# Effects of mutations in a minibinder designed against YafQ

The target was the bacterial mRNA interferase toxin YafQ.

Target sequence: MLALVWSRRFKKDYARCLSQGKDMRTLDTLLSLLMNAKPLPPQYTDHPLKGEWAHYRDAHIEFDWILIYRIDRESKSLLLAALGSHSEIL

Starting binder sequence: MSLKEQFKKIMKEKKGAEAAAKLIQRAGKEASKEELEETKSYLEENWDPNKPPLPVALITLSVALDKFQ

Co-folded model of the target and the binder:
């Protein structure tokens, strides 16, 4: 199981999403799949990013609610980089 | 009942993820730094990969602890 790590920006994004009343059960489900190295169901539309987010992936938790993350295989960690809408992040 | 003990009780429930997040949202505002740290240590030591609600509980505890920095 991967170690869970998050950036300072993710923490701010998380607090914002929590105050907005987002359904944290859906985020928890996604994080549990990622931490256990499980394949993501197609509904997450998990895909790699380019440009400033190169080496990161975008997974859709719900419509216009996305998780930006990276897996570091050497440290066996799941890094949570950003959380929010496309306009808030990208 | 301490935050840790309330959390342990919720973890026995089928829908524990939602209940745990709401508990920490409410109790985290009033809980002491020591209670939050104790609860976080409990989660880290008793992590069960077959009970997915723990990631959000850990993150929420970390956010709640920020007010003591």
């Amino acid at each position: 199981m991967l170690a869970l790590v998050w950036s300072r920006r993710f923490k701010k994004d998380y607090a914002r999403c929590l105050s907005q009343g987002k359904d944290m059960r859906t985020l928890d489900t996604l994080l549990s799949l990622l931490m256990n190295a499980k394949p993501l169901p197609p509904q997450y539309t998990d895909h790699p990013l380019k440009g400033e987010w190169a080496h990161y992936r975008d997974a859709h938790i719900e419509f216009d609610w996305i998780l930006i993350y990276r897996i570091d295989r050497e440290s066996k960690s799941l890094l949570l980089a950003a959380l929010g809408s496309h306009s808030e992040i990208l | 009942m301490s935050l840790k003990e309330q959390f342990k009780k919720i973890m026995k429930e089928k829908k524990g993820a939602e209940a745990a997040a709401k508990l920490i949202q409410r109790a985290g505002k009033e809980a002491s730094k020591e209670e939050l740290e104790e609860t976080k240590s409990y989660l880290e030591e008793n992590w069960d990969p077959n009970k997915p609600p723990l990631p959000v509980a850990l993150i929420t505890l970390s956010v709640a602890l920020d007010k003591f920095q």

All structures described here, and all gains, losses and neutral effects on binding, were computed rather than measured.

## 1. V63I and D66A

In the starting design, Val63 and Asp66 of binder helix 4 both lay against target Lys11, with which Asp66 formed a salt bridge. With V63I and D66A introduced, the predicted affinity for the target fell. The variant could not be placed reliably on YafQ. Losing the charge pair was a plausible cause, although the larger isoleucine may have contributed.

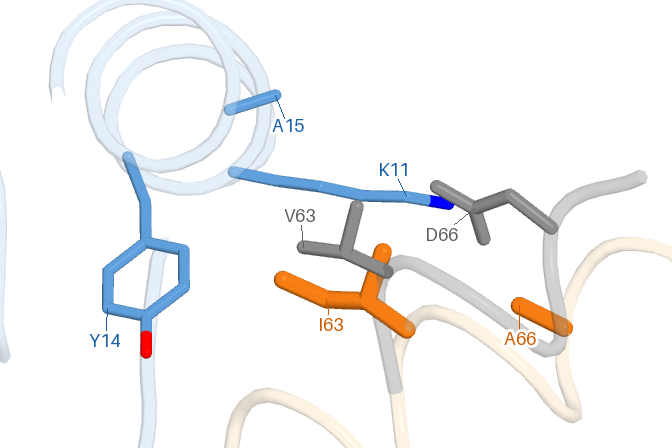
V63I and D66A near target Lys11, Tyr14 and Ala15, with old side chains in gray, new ones in orange and target residues in blue. In every panel, a dashed line is a polar contact in that particular model; the text counts only contacts that most of the models share.

## 2. L58R and I59K

Binder Leu58 only grazed target Trp6, whereas Ile59 nestled among target Leu4, Trp6, Phe10 and Tyr14. Computationally, the binder carrying L58R and I59K bound far less favorably than the running best. No dependable binding mode emerged. Burying a charged lysine in this largely aromatic patch would probably be costly, but its effect was not separated from that of the arginine.

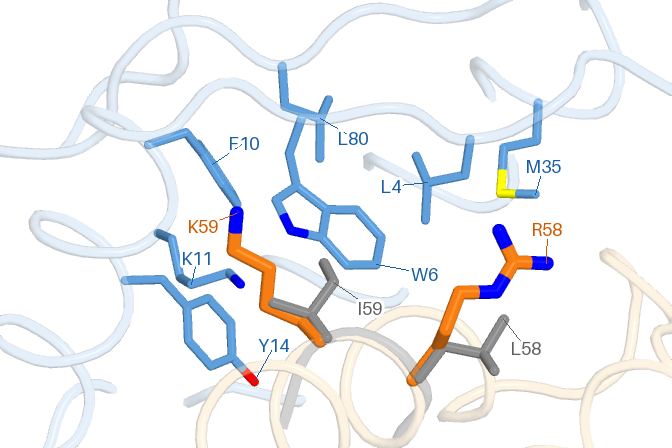
L58R and I59K laid onto the earlier design's pose, near target Leu4, Trp6, Phe10 and Tyr14.

## 3. V56E and V63I

Binder Val56 contacted target Met24, Leu27 and Asp28 and made backbone hydrogen bonds to Tyr14 and Asp28, while Val63 touched target Lys11. The V56E and V63I variant was predicted to bind much worse. Its position on the target was uncertain. A glutamate at 56 would likely suffer both from nonpolar surroundings and from repulsion by target Asp28.

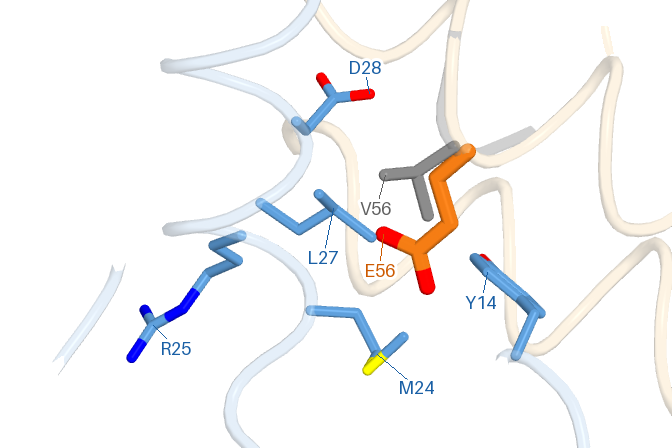
V56E among target Tyr14, Met24, Leu27 and Asp28.

## 4. V63A and D66S

This step shortened binder Val63 and Asp66, both partners of target Lys11. Modelled binding with V63A and D66S worsened sharply, and no well-defined complex was obtained. Serine cannot supply the negative charge of aspartate, and alanine offers less surface than valine, so the hold on the lysine was probably loosened in both respects.

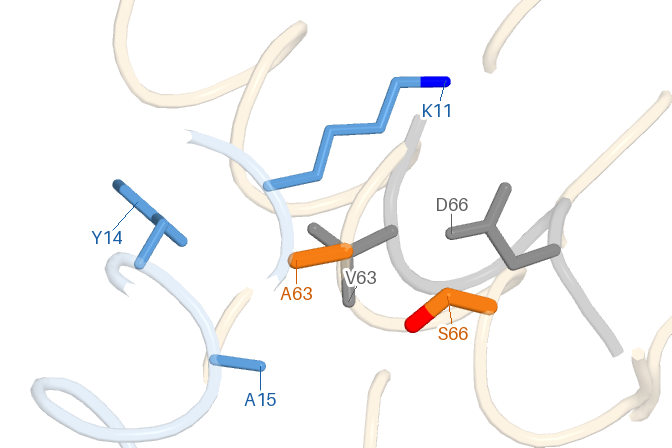
V63A and D66S beside target Lys11, Tyr14 and Ala15.

## 5. V63I and D66I

The same binder residues facing target Lys11, Val63 and Asp66, were both changed to isoleucine. When assessed computationally, this binder fell far short of the running best and had no reliable placement. Alanine, serine and isoleucine at 66 had now all accompanied losses, which suggested a need for the carboxylate, although position 63 had changed each time too.

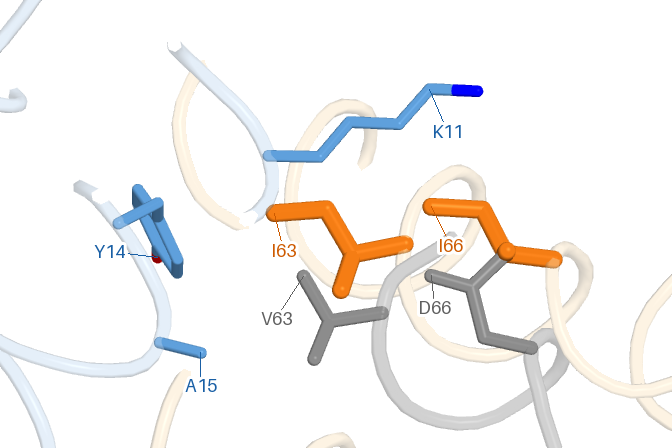
V63I and D66I with target Lys11, Tyr14 and Ala15.

## 6. T60W and V63Y

Binder Thr60 hydrogen-bonded to target Tyr14, and Val63 rested against target Lys11 about one helical turn away. For T60W with V63Y, the prediction was greatly weakened binding relative to the running best. The new contacts could not be established. The bulky rings may have kept helix 4 from seating against the target helix, besides removing the threonine hydroxyl.

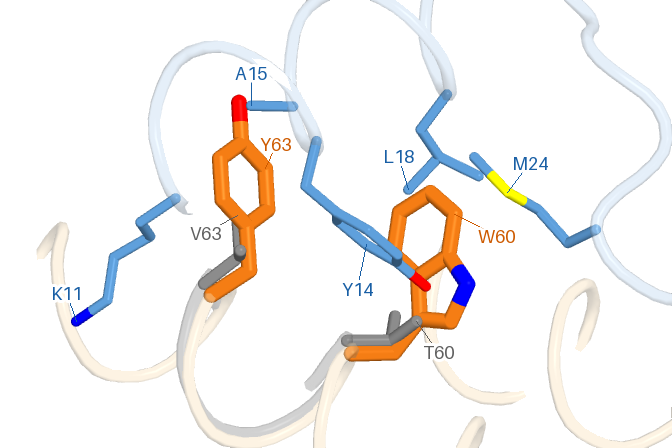
T60W and V63Y laid onto the earlier design's pose, near target Lys11, Tyr14, Ala15 and Leu18.

## 7. P49R and P53I

In the binder loop before helix 4, Pro49 touched target Met1 and Pro53 brushed target Asp28. With P49R and P53I introduced, the computed affinity held roughly steady, and the starting design remained the running best.

Arg49 and Ile53 both contacted target Met1, while binder Ser62 and Asp66 lost their close packing with target Trp6 and Lys11, respectively. Neither proline appeared essential, although gains and losses may have offset each other.

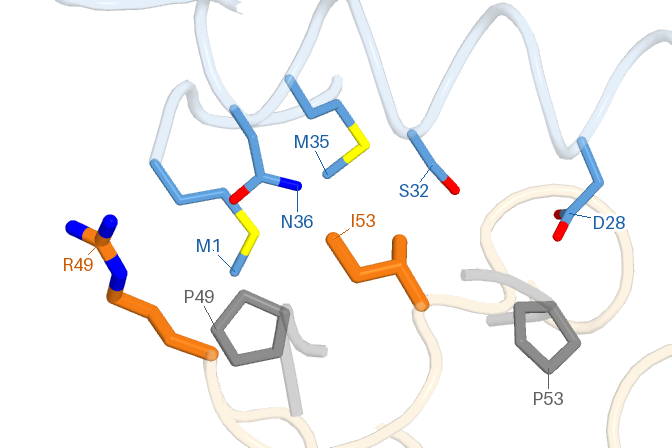
P49R and P53I near target Met1, Asp28, Ser32 and Met35.

## 8. K22R and Q25E

On binder helix 2, Lys22 had no persistent contact with the target, and Gln25 leaned on target Leu18. Computationally, the binder carrying K22R and Q25E bound more favorably than the running best, and both mutations were carried forward.

Glu25 kept the contact with target Leu18. Arg22 also lay against that leucine and hydrogen-bonded to the backbone of target Leu18 and Lys22. Arginine's long reach and multiple hydrogen-bond donors suit exposed backbone carbonyls, a likely explanation, although neither mutation was tested alone.

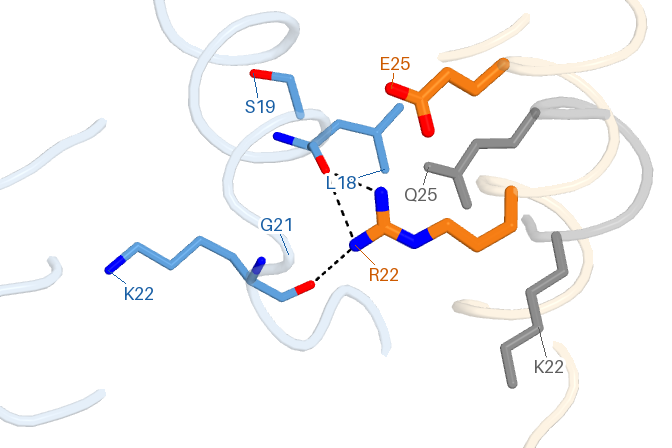
K22R and Q25E beside target Leu18, Ser19, Gly21 and Lys22.

## 9. A21V, I59Y and S62V

Binder Ala21 touched target Met24, Ser62 touched target Trp6, and Ile59 occupied the patch formed by target Leu4, Trp6, Phe10 and Tyr14. The variant with A21V, I59Y and S62V was expected to bind far worse. It yielded no trustworthy bound structure. Each mutation added bulk at an existing contact, so crowding seemed likely, but no single change could be blamed.

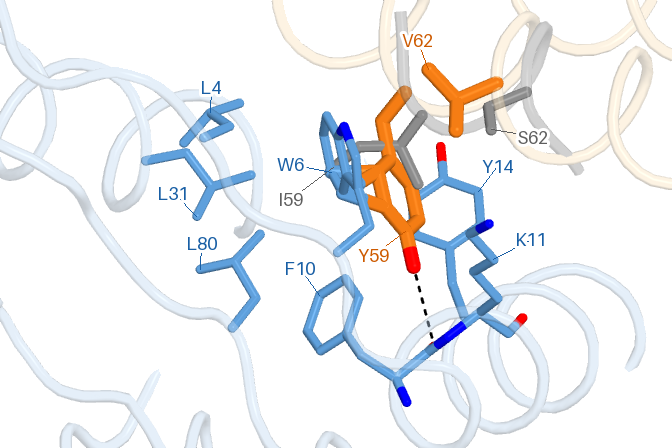
I59Y and S62V among target Leu4, Trp6, Phe10, Lys11 and Tyr14.

## 10. R22K and E44K

Binder Arg22 engaged the target backbone at Leu18 and Lys22, whereas Glu44 on binder helix 3 had no lasting target contact. Predicted binding with R22K and E44K worsened. Neither new lysine engaged the target consistently. This supported a role for the arginine's hydrogen bonds, although the charge reversal at 44 could also have mattered.

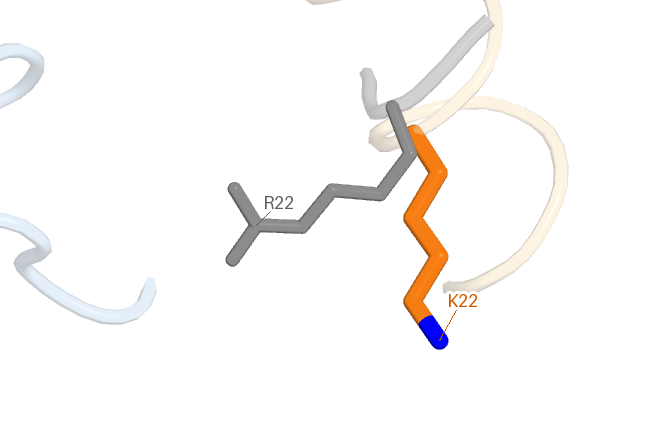
R22K, with the old binder laid onto the new pose and no target residue close enough to be drawn.

## 11. E18Q and P55K

Binder Glu18 sat near the similarly charged target Asp23, and Pro55 fitted against target Asp28, Leu31 and Met35. In the computed assessment, the binder with E18Q and P55K underperformed the running best by a wide margin.

Gln18 touched target Asp23 and hydrogen-bonded to the backbone of target Lys22. Lys55 kept the proline's partners, reached target Leu4, and formed a salt bridge with Asp28 and a hydrogen bond to Ser32. However, binder Val56 lost its backbone bond to target Asp28, and binder Ile59 and Trp47 parted from target Leu4 and Met1, respectively. The added polar contacts apparently did not compensate for a disturbed fit of helix 4.

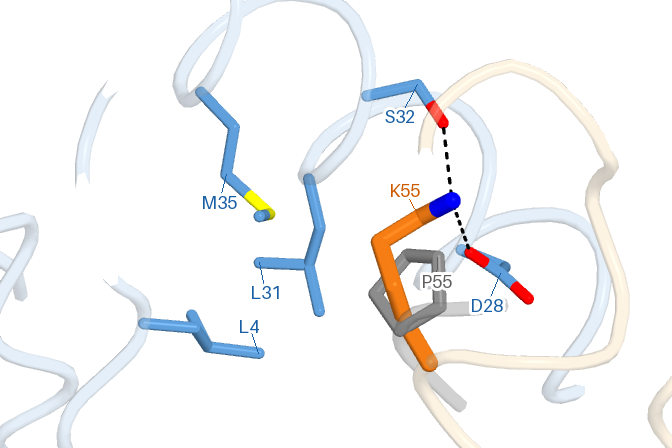
P55K with target Leu4, Asp28, Leu31, Ser32 and Met35.

## 12. K14G, E18D and L54Y

Binder Lys14 lay in a loop without a stable target contact, Glu18 was close to target Asp23, and Leu54 skimmed target Asp28. For K14G, E18D and L54Y together, the prediction was improved binding, and this variant became the running best.

Asp18 remained near target Asp23 but gained a hydrogen bond to the backbone of target Met24. Gly14 and Tyr54 engaged the target no more than their predecessors. Elsewhere, binder Arg22 reached target Gly21, and binder Asn50 touched target Met1 and made a backbone hydrogen bond to Asn36, while binder Trp47 left target Met1 and Met35. The shorter acid or the altered loop contacts may have produced the gain.

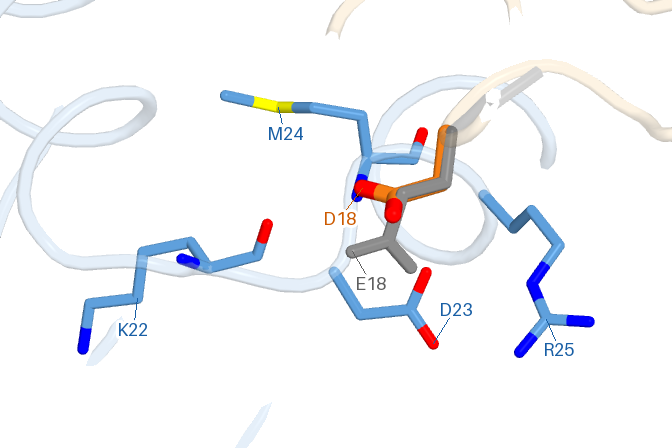
E18D beside target Lys22, Asp23, Met24 and Arg25.

## 13. E25T, T60F and D66Y

Binder Glu25 contacted target Leu18, Thr60 lay against and hydrogen-bonded to target Tyr14, and Asp66 paired with target Lys11. With E25T, T60F and D66Y introduced, the predicted affinity dropped steeply. The bound arrangement was unresolved. As in earlier steps, removing the hydroxyl at 60 or the charge at 66 was a plausible cause.

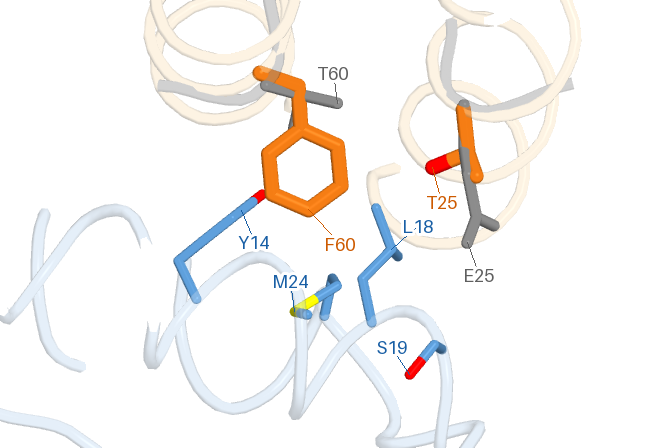
E25T and T60F laid onto the earlier design's pose, near target Tyr14, Leu18, Ser19 and Met24.

## 14. A27G and P53A

Ala27 on binder helix 2 made no regular target contact, and binder Pro53 only just reached target Asp28. Computationally, the binder carrying A27G and P53A compared favorably with the running best and replaced it.

Ala53 formed a backbone hydrogen bond to target Asp28, while Gly27 stayed out of contact. Binder Asp18 settled against target Met24, binder Asn50 exchanged its backbone bond to target Asn36 for a side-chain one, and binder Pro52 lost contact with target Ser32. Unlike proline, alanine has a backbone NH to donate, which may have helped. An NH alone did not seem sufficient, since Ile53 had made no such bond in step 7.

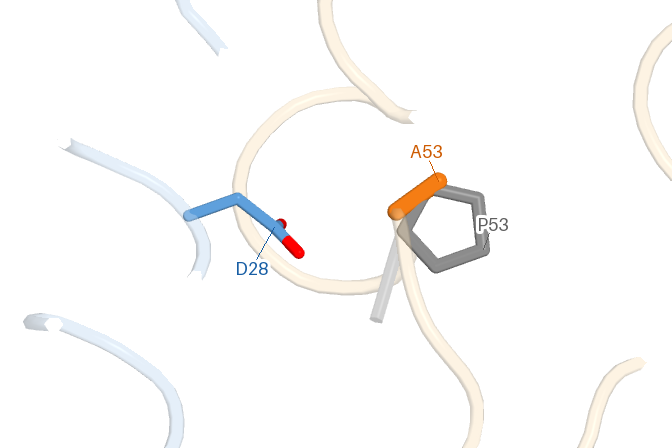
P53A next to target Asp28.

## 15. P49I, A53E and T60L

Binder Pro49 touched target Met1, while the Ala53 backbone and Thr60 hydrogen-bonded to target Asp28 and Tyr14, respectively. The variant with P49I, A53E and T60L was modelled as binding much worse, with no dependable orientation on the target. Leucine could not replace the threonine's hydrogen bond, and Glu53 may have been repelled by target Asp28.

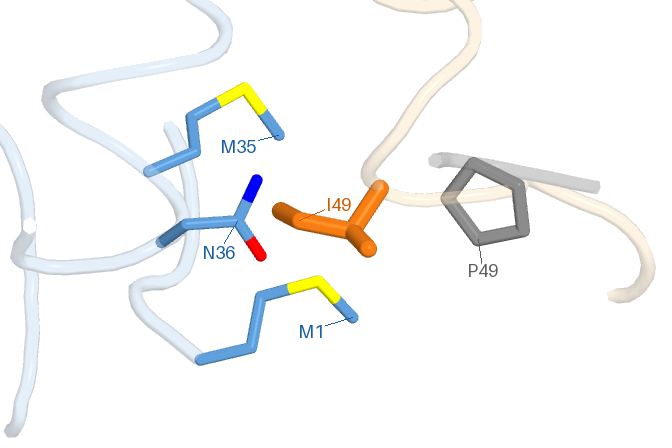
P49I near target Met1, Met35 and Asn36.

## 16. E25D, A53N and L58N

Binder Glu25 and Leu58 rested on target Leu18 and Trp6, respectively, and Ala53 bonded through its backbone to target Asp28. Predicted binding with E25D, A53N and L58N worsened greatly.

Asp25 retained its contact, but Asn53 disengaged and Asn58 only grazed target Trp6. Binder Ala17 and Asn50 lost their links to target Arg25 and Asn36, respectively. Binder Trp47 regained target Met1 and Met35, and Val56 gained packing against target Tyr14. The lost loop hydrogen bonds and poorer cover of target Trp6 probably outweighed these additions.

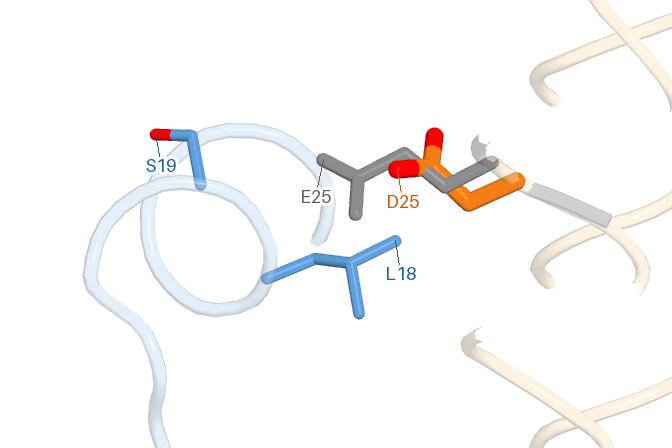
E25D beside target Leu18 and Ser19.

## Final design and interface preferences

The best design came from step 14. It carried K14G, E18D, K22R, Q25E, A27G, P53A and L54Y, had a confidently modelled interface, and was predicted to bind far better than the starting design.

Final binder sequence: MSLKEQFKKIMKEGKGADAAARLIERGGKEASKEELEETKSYLEENWDPNKPAYPVALITLSVALDKFQ

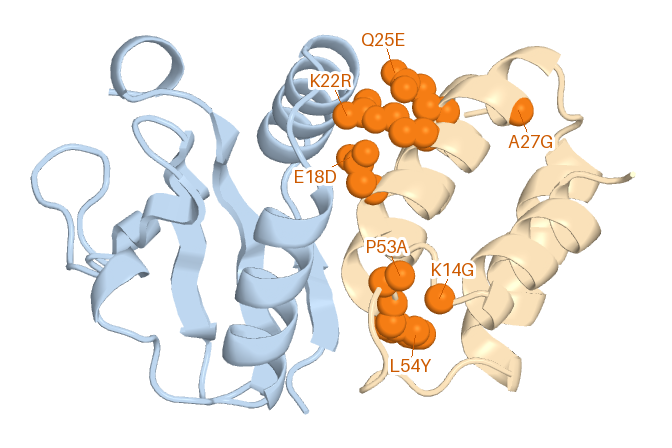
The whole final complex, with the target in pale blue, the binder in pale orange and side chains that differ from the start as orange spheres.

Because every step combined mutations, the preferences at single positions remained inferences. On binder helix 4, the predictions favored compact nonpolar residues: Pro55 against target Leu31 and Met35, Val56 against Met24 and Leu27, Leu58 against Trp6, and Ile59 in the aromatic patch. They also favored a small hydroxyl side chain at 60 for target Tyr14, and valine at 63 with an acid at 66 for target Lys11.

Around this core, the predictions favored hydrogen bonds involving backbone groups: arginine at binder position 22 and aspartate at 18 to reach the target main chain, and alanine at 53 to present its own backbone to target Asp28. They disfavored variants that put charges at binder positions 55, 56 or 59, placed polar residues at 58, added aromatic bulk at 59, 60 or 63, or gave up the salt bridge at 66.